Interviewer: The target is an antibiotic biosynthesis monooxygenase from Solirubrobacterales.

Target sequence: MHELEIIALFTPAEHRAQDVEDVLKAAVTPSRAEPGNVAYAVRRLAGTPTRYAVLERWADDEAFAAHGQTPHIRRLLDRADELLTGPPELLHFAAGEVA

Starting antibody Fv: VH: QVQLPESGPRLVKPSETLSLTCSVSGELLGVFIFLWTWIRQHPGKGLEWIGNIFASGGAYYSPSLKTRLTISIDTSKNQFYLRLNSATAADTAVYYCARATVSPSLLLLGTFYMDVWGQGTTVTVSS VL: DIVMTQSPLSLPVTPGEPASISCRSSQSLRVIFNFYSLDWYLQKPGQSPQLLIYLASERASGVPDRFSGSGSGTYFTLKISRVEAEDVGVYYCMQSLELPYTFGQGTKVEIK

This is the structural model for those sequences.
Amino acid sequence: MHELEIIALFTPAEHRAQDVEDVLKAAVTPSRAEPGNVAYAVRRLAGTPTRYAVLERWADDEAFAAHGQTPHIRRLLDRADELLTGPPELLHFAAGEVA
Amino acid sequence: QVQLPESGPRLVKPSETLSLTCSVSGELLGVFIFLWTWIRQHPGKGLEWIGNIFASGGAYYSPSLKTRLTISIDTSKNQFYLRLNSATAADTAVYYCARATVSPSLLLLGTFYMDVWGQGTTVTVSS
Amino acid sequence: DIVMTQSPLSLPVTPGEPASISCRSSQSLRVIFNFYSLDWYLQKPGQSPQLLIYLASERASGVPDRFSGSGSGTYFTLKISRVEAEDVGVYYCMQSLELPYTFGQGTKVEIK
């Protein structure tokens, strides 16, 4: 098993947090339906400024790469310049647990 | 100190299959988001992207070679492979393997860059 | 296919002086925000290529700060602020926005 765990961090532009939340929510159901999606959830980080995390698990690297090509993700990316202060930061983990 | 030595026969007869191996050291092929890449350079010419493969086996090929080309990977051996069927003199080139990586701040699409290259191996297709 | 066109194709240089290489793409290489999927590689004589610049302007690890990349859209520039003898070789730009990934023709930099 070579599942990928990914945390994608989204930082809304000033006064755009609700719009970011709405577009991230819209991607949940179609993302969960993708071949190779194991888990896909959106969480709001505590504190200020408001940020969102997408918690993702994918069966393999190809499944995650295909996710980036889907219409529902491309629609999100088309609004990124409008809605975000910068590109989402993606954190992904090395294979195996440290502990 | 990731290293990517290429290996395989240096002389291939026309119509036979050109087969190369890239051996990856210092890296686990199946645990990171990398594209394992083949590039070639014809004598006295520039660089040509041939194709790449994910650790999971998803491969992508240059359209000009797609009908003759297979790229495969064996993560248990830390190796990936190039097979180019029906070789002709036009396939004479130096063949490089490379590791392509992605910036954490960007999504996967269209942002890979080759941060580590092999030393290259010359393959001659001749009678 | 995205066509990458470099200029000049041959660039004789004098050590200590600046040098500049341009790369033009047949369509925008914009990924998101001000990030462009345009990389620069150097192939020194007898060696394999090595990464210099990625995302148009980001210097790769270990690359001296005399190398800089800039540009946007369809036009990009690699600059060497003061050329050194070890900088000779062939410079290639590459786009990885769309398959097939494509290189420019190369710019051969050599000492006058």

Designer: No experiment stands behind these structures or binding outcomes; all are predictions.

Interviewer: The first design combines H:p.Val31Lys, H:p.Leu107Val and H:p.Leu108Phe. What do the original residues touch?

Designer: H: and L: mark the heavy and light chains, each numbered sequentially; unprefixed residues are the target's. H:Val31 in CDR-H1 has no stable contact, while in CDR-H3, H:Leu107 rests on Leu90 and H:Leu108 on Phe64. The design ranks far worse than the start, with no reliable pose. Reshaping both leucines may spoil their hydrophobic fit.

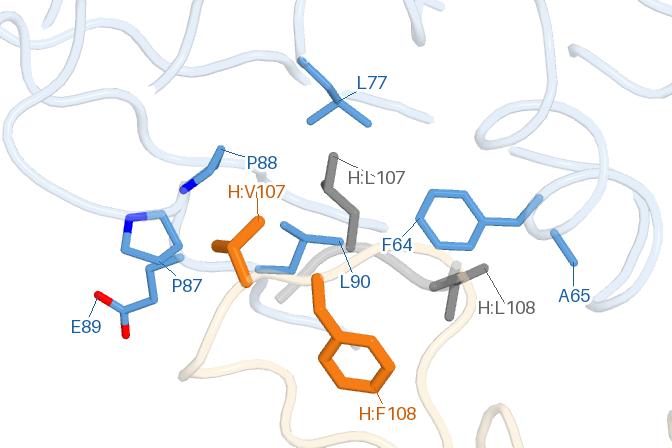
H:p.Leu108Phe and H:p.Leu107Val overlaid on the earlier pose near Phe64 and Leu90, with old side chains gray, new ones orange and target residues blue. In every panel, a dashed line is a polar contact in that particular model; only those that persist from model to model count as bonds in the text.

Interviewer: What about H:p.Phe34Trp, H:p.Leu108Phe and L:p.Ile32Glu?

Designer: H:Phe34 grazes Asp61, H:Leu108 meets Phe64, and L:Ile32 in CDR-L1 lies against Ala80 and Pro87. Computed binding drops sharply, and the placement becomes uncertain. Glutamate probably suits that nonpolar patch poorly, though either larger aromatic could also interfere.

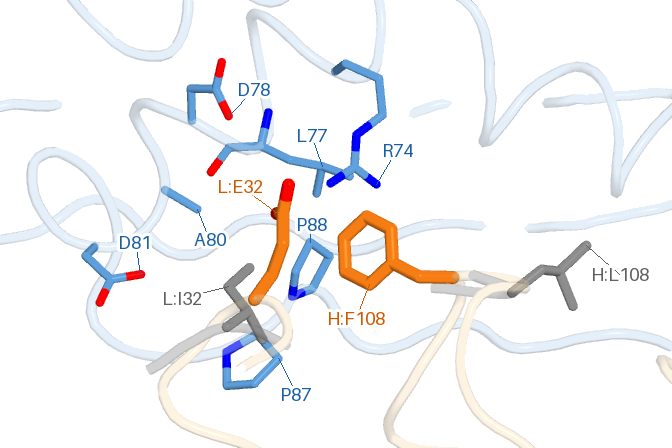
H:p.Leu108Phe and L:p.Ile32Glu overlaid on the earlier pose, with Leu77, Ala80, Asp81 and Pro87.

Interviewer: And H:p.Gly30Lys, H:p.Phe32Pro and H:p.Leu106Ala?

Designer: Neither H:Gly30 nor H:Phe32 holds a lasting contact, and H:Leu106 only brushes Pro87. The predicted loss is large, leaving no trustworthy pose. Those contacts don't explain it; replacing glycine and introducing proline might distort CDR-H1.

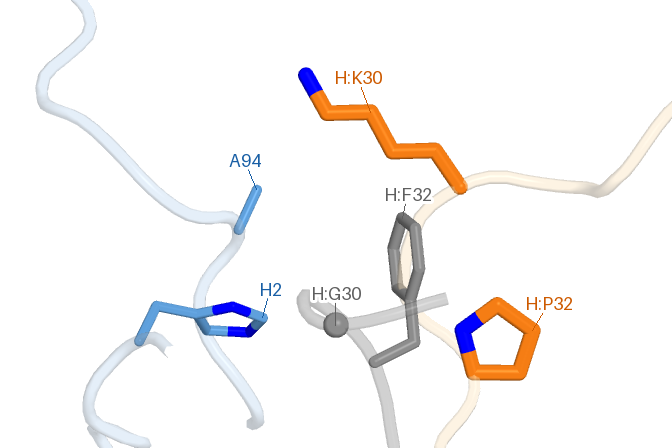
H:p.Phe32Pro and H:p.Gly30Lys with His2 and Ala94.

Interviewer: How do H:p.Phe34Leu and H:p.Ser56Leu fare?

Designer: H:Phe34 is marginal at Asp61. H:Ser56, in CDR-H2, sits against Asp60 and hydrogen-bonds to Asp61 through both backbone and side chain. The pair is predicted to be very harmful, and no dependable complex emerges. Leucine lacks serine's hydroxyl and may crowd this acidic spot.

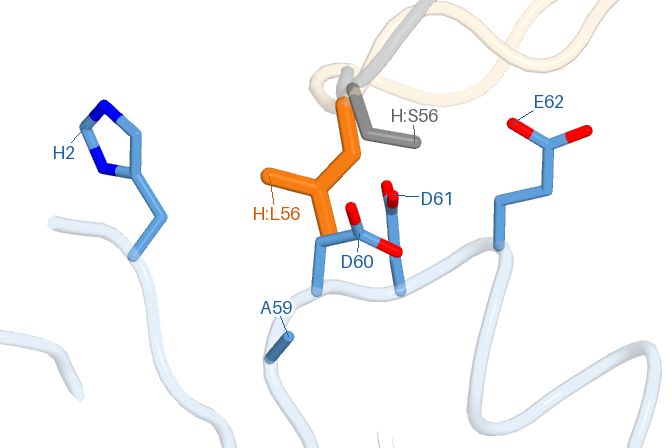
H:p.Ser56Leu overlaid on the earlier pose beside Asp60, Asp61 and Glu62.

Interviewer: Take H:p.Gly30Asn, H:p.Pro104Met and L:p.Phe33Arg.

Designer: H:Gly30 has no regular partner, and H:Pro104 skims Leu90. L:Phe33 covers Ala80, Asp81 and the loop from Leu84 to Pro87, with a backbone hydrogen bond to Asp81. This ranks much worse, without a credible pose. Arginine could in principle pair with Asp81, but probably cannot replace the ring's broad packing.

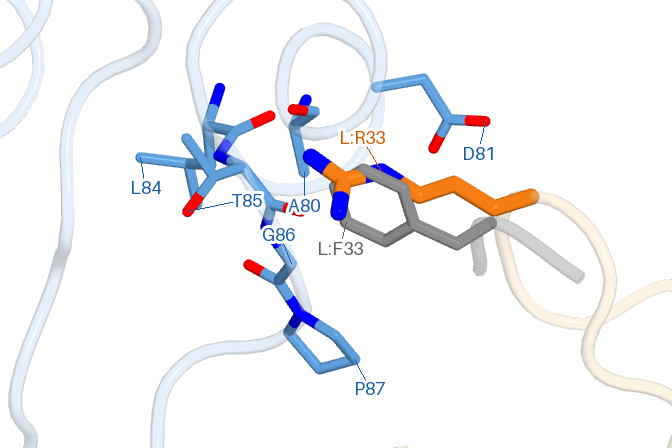
L:p.Phe33Arg overlaid on the earlier pose, with Ala80, Asp81, Leu84 and Pro87.

Interviewer: What happens with H:p.Ile33Thr and H:p.Gly57Ser?

Designer: H:Ile33 nestles against Phe64 on a helix and Leu4 and His92 on strands, while H:Gly57 hardly reaches Glu62. The modelled interface deteriorates. The pose shifts: both new residues hydrogen-bond to Glu62, and H:Ala55 moves its backbone bond there from Asp61. The polar gains apparently don't repay the lost hydrophobic packing.

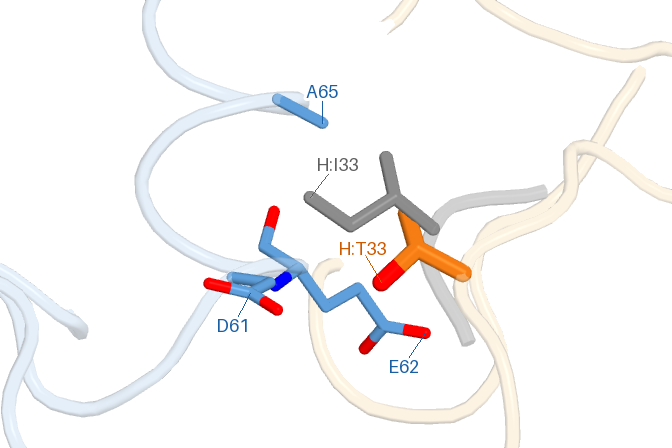
H:p.Ile33Thr near Asp61, Glu62 and Ala65, with the old binder overlaid on the new pose.

Interviewer: Next come H:p.Gly30Ala, H:p.Leu107Lys and L:p.Ile32Val.

Designer: H:Gly30 lacks a firm contact, H:Leu107 leans on Leu90, and L:Ile32 on Ala80 and Pro87. Computed binding falls steeply, and the pose is unresolved. A charge beside Leu90 is a plausible cost, as is valine's shorter reach, but their effects can't be separated.

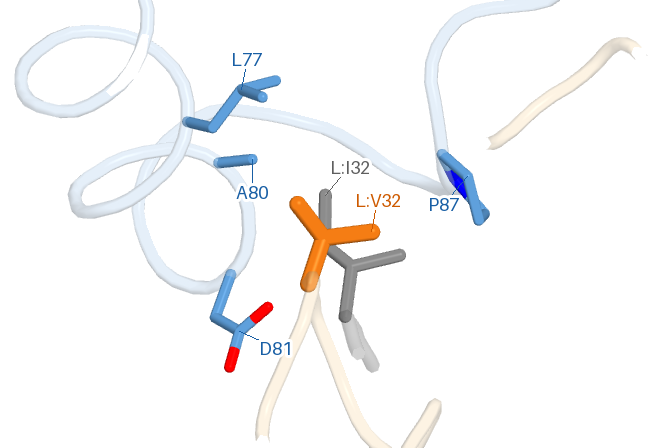
L:p.Ile32Val with Leu77, Ala80, Asp81 and Pro87.

Interviewer: And H:p.Gly30Leu, H:p.Ile33Val and H:p.Ser105Asn?

Designer: H:Gly30 is unengaged, H:Ile33 meets Leu4, Phe64 and His92, and H:Ser105 grazes Pro87 and Pro88. The result is a predicted loss. H:Leu30 finds no partner, H:Asn105 just brushes Leu90, and H:Val33 packs against Asp61 instead. H:Leu107 also leaves Leu90, and H:Gly58 loses its backbone bond to Glu62. Valine may be too short to reach Phe64.

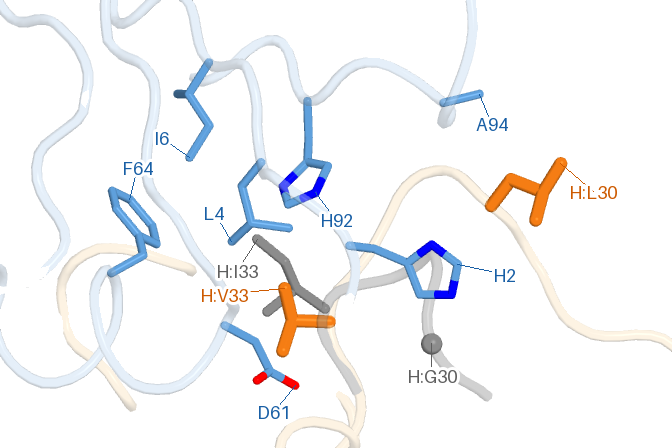
H:p.Ile33Val and H:p.Gly30Leu with Leu4, Asp61, Phe64 and His92.

Interviewer: What of H:p.Pro104Asp, H:p.Ser105Ile and L:p.Phe33His?

Designer: H:Pro104 lightly touches Leu90 and H:Ser105 the prolines 87 and 88, while L:Phe33 spans the patch from Ala80 to Pro87. This design ranks worse. H:Asp104 stays peripheral, H:Ile105 packs against Pro87, and L:His33 adds hydrogen bonds to Asp81 and the backbones of Ala80 and Leu84. It no longer packs against Leu84 or Thr85, so nonpolar coverage may matter more here than extra bonds.

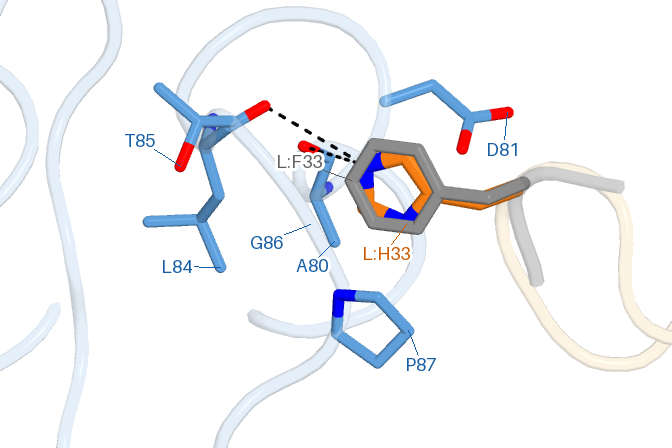
L:p.Phe33His with Ala80, Asp81, Leu84 and Pro87.

Interviewer: Consider H:p.Gly58Ser, H:p.Leu107Trp and H:p.Leu109Ala.

Designer: The H:Gly58 backbone bonds to Glu62, H:Leu107 contacts Leu90, and H:Leu109 contacts Leu77. Together they bring a large predicted loss and no convincing pose. Tryptophan may be too bulky beside Leu90, and every design replacing H:Leu107 so far has fared badly, though always with other substitutions.

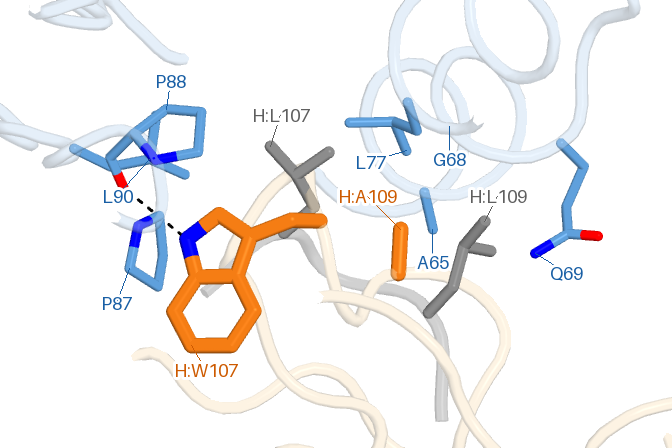
H:p.Leu107Trp and H:p.Leu109Ala with Gln69, Leu77 and Leu90.

Interviewer: How about H:p.Phe32Ile with H:p.Phe54Lys?

Designer: H:Phe32 has no consistent partner, whereas H:Phe54 lies along the helix at Asp61, Glu62 and Ala65. The design ranks far lower, and its docking is unclear. Lysine's charge looks suitable for these acids, but it may give up a useful flat surface, or isoleucine may disturb CDR-H1.

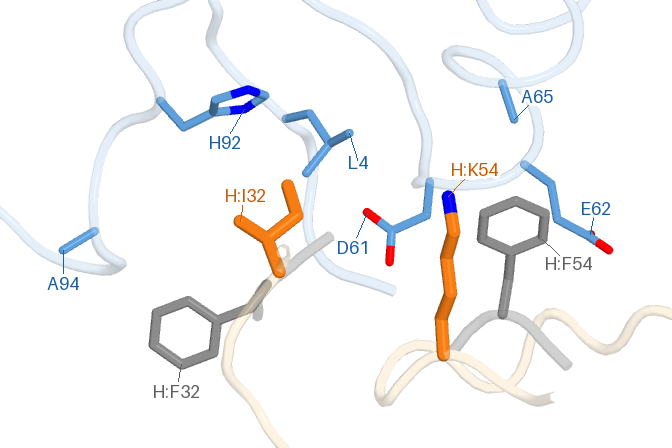
H:p.Phe54Lys and H:p.Phe32Ile with Leu4, Asp61, Glu62 and Ala65.

Interviewer: And H:p.Phe54Val with H:p.Gly57Tyr?

Designer: H:Phe54 covers that same helical stretch, and H:Gly57 just reaches Glu62. The modelled interface deteriorates badly. In a shifted pose, H:Val54 meets Glu62 and Ala66, while H:Tyr57 reaches Pro35, Gly36 and Ala63 and hydrogen-bonds to Asp60. H:Ala55 loses its bond to Asp61, and H:Ile33 leaves Leu4. Tyrosine's bulk may push CDR-H2 out of register.

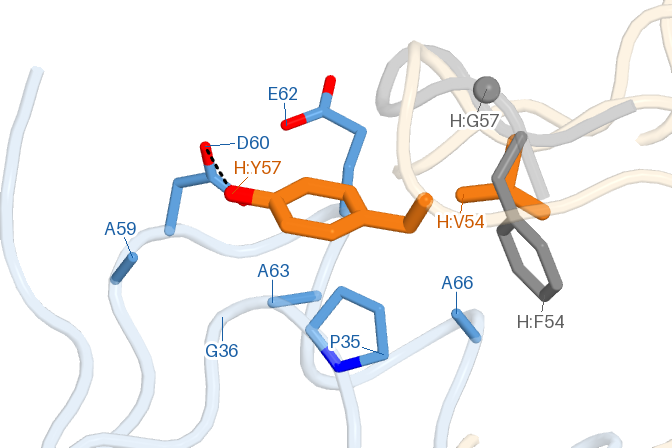
H:p.Gly57Tyr and H:p.Phe54Val near Pro35, Asp60, Glu62 and Ala66, with the old binder overlaid on the new pose.

Interviewer: What do H:p.Ile33Leu and H:p.Leu109Trp do?

Designer: H:Ile33 sits against Leu4, Phe64 and His92, and H:Leu109 against Leu77. They are predicted to be harmless but bring no clear gain, so the start remains the current lead. H:Leu33 contacts Asp61 and retains Phe64, unlike threonine or valine. H:Trp109 spreads over Leu77, Ala80 and Pro88, while L:Ile32 trades Pro87 for Asp81. Gains and losses may cancel.

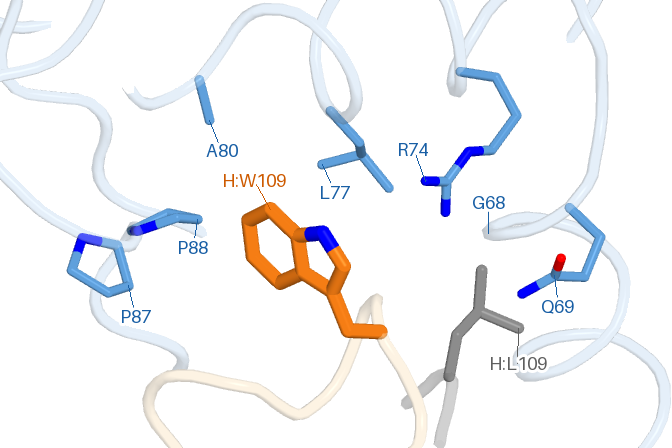
H:p.Leu109Trp with Leu77, Ala80 and Pro88.

Interviewer: Now H:p.Val31Met, H:p.Phe54Arg and L:p.Arg30His.

Designer: H:Val31 has no settled contact, H:Phe54 lines Asp61, Glu62 and Ala65, and L:Arg30 forms a salt bridge with Asp81. Computed binding is about unchanged. H:Met31 stays free, and H:Arg54 keeps Asp61 and Ala65, perhaps because its flat guanidinium partly mimics a ring. L:His30 only grazes Asp81, and the backbone bonds from H:Ser56 and H:Gly58 disappear, so those bonds and the bridge seem dispensable in this combination.

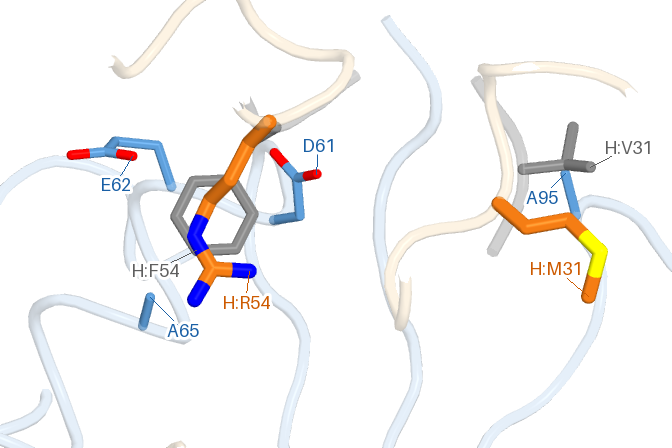
H:p.Phe54Arg and H:p.Val31Met with Asp61, Glu62 and Ala65.

Interviewer: What about H:p.Ala55Glu, H:p.Pro104Leu and L:p.Phe33Trp?

Designer: H:Ala55 bonds to Asp61 through its backbone, H:Pro104 skims Leu90, and L:Phe33 covers the Ala80 to Pro87 patch. Computed binding goes down. H:Glu55 keeps the bond but brings like charges together. H:Leu104 packs against Phe64, Leu90 and His92, seemingly displacing H:Leu107 from Leu90 and H:Leu108 from Phe64. L:Trp33 loses Thr85 and the backbone bond to Asp81. Any of these could contribute.

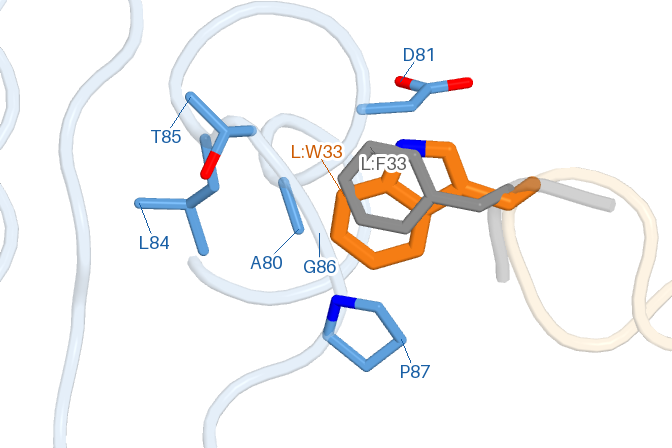
L:p.Phe33Trp with Ala80, Asp81, Leu84 and Pro87.

Interviewer: And H:p.Ser105Arg with H:p.Leu109Ala?

Designer: H:Ser105 brushes Pro87 and Pro88, and H:Leu109 rests on Leu77. The design ranks better and becomes the current lead. H:Arg105 remains marginal, while H:Ala109 makes a backbone hydrogen bond to Gln69 and L:Ile32 takes up Leu77. H:Ile33 loses Leu4, and H:Gly58 its bond to Glu62. The smaller residue may let CDR-H3 settle differently, although neither substitution is isolated. The earlier loss involving H:Ala109 probably depended on its companions.

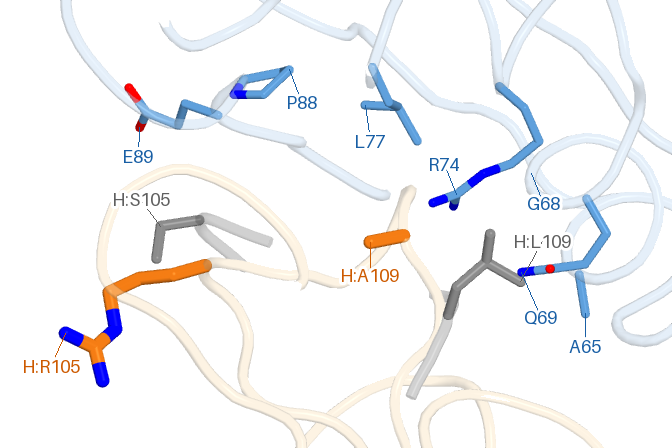
H:p.Leu109Ala and H:p.Ser105Arg with Gln69, Leu77 and Pro88.

Interviewer: On that lead, what do H:p.Ala55Arg and H:p.Leu108Gly do?

Designer: H:Ala55 has its backbone bond to Asp61, and H:Leu108 now sits among Phe64, Ile73, Leu77 and Leu90. There is a large predicted loss. H:Arg55 preserves the bond, but H:Gly108 merely skims Gln69. H:Ala109 loses its bond to Gln69, and H:Tyr60 its bond to Glu62. Emptying that hydrophobic pocket is the likeliest cause, even though H:Leu107 picks up Leu77.

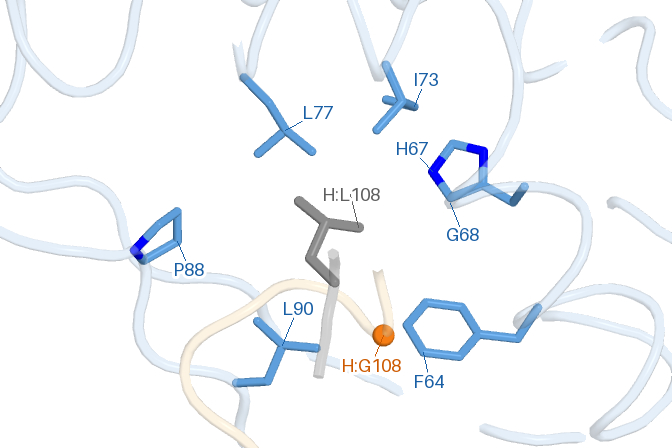
H:p.Leu108Gly with Phe64, Ile73, Leu77 and Leu90.

Interviewer: And H:p.Phe32Leu, L:p.Arg30Lys and L:p.Ile32Met?

Designer: In the current lead, H:Phe32 contacts Leu4, Ile6, Phe64 and His92, L:Arg30 pairs with Asp81, and L:Ile32 touches Leu77 and Pro87. The modelled interface improves, and these substitutions are kept. H:Leu32 has no persistent contact, but H:Ile33 regains Leu4. L:Lys30 preserves the salt bridge, and L:Met32 adds Ala80 and Pro88. Flexible methionine may fit better between helix and loop, though the credit is shared.

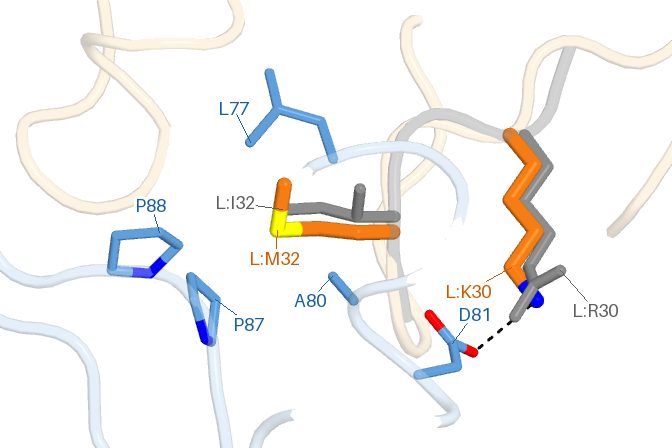
L:p.Ile32Met and L:p.Arg30Lys with Leu77, Ala80, Asp81, Pro87 and Pro88.

Interviewer: Which design is best overall?

Designer: That last one, carrying H:p.Phe32Leu, H:p.Ser105Arg, H:p.Leu109Ala, L:p.Arg30Lys and L:p.Ile32Met. It ranks far better than the start, and its interface is predicted with confidence.

Final sequence: VH: QVQLPESGPRLVKPSETLSLTCSVSGELLGVLIFLWTWIRQHPGKGLEWIGNIFASGGAYYSPSLKTRLTISIDTSKNQFYLRLNSATAADTAVYYCARATVSPRLLLAGTFYMDVWGQGTTVTVSS VL: DIVMTQSPLSLPVTPGEPASISCRSSQSLKVMFNFYSLDWYLQKPGQSPQLLIYLASERASGVPDRFSGSGSGTYFTLKISRVEAEDVGVYYCMQSLELPYTFGQGTKVEIK

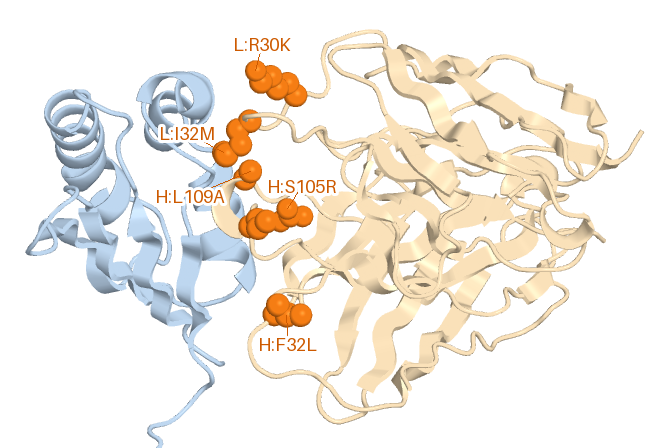
The final complex, with the target pale blue, the binder pale orange and side chains that differ from the start as orange spheres.

Interviewer: What does this target want from a binder?

Designer: The predictions favor well-fitted hydrophobic side chains: leucines at H:107 and H:108 against the Phe64 and Leu90 surface, and isoleucine or leucine at H:33 reaching Phe64. On the light chain, they favor phenylalanine at L:33 across Ala80 to Pro87, methionine at L:32 beside Leu77 and the prolines, and lysine or arginine at L:30 facing Asp81.

Around Asp61 and Glu62, they favor a flat side chain at H:54 and small residues from H:55 to H:58, with serine at H:56 for hydrogen bonding. Alanine at H:109, its backbone bonded to Gln69, does well alongside H:Arg105.

They weigh against shrinking or charging the hydrophobic anchors, crowding CDR-H2, and trading nonpolar packing for extra hydrogen bonds. Since every design changes several residues, each single-position preference remains an inference.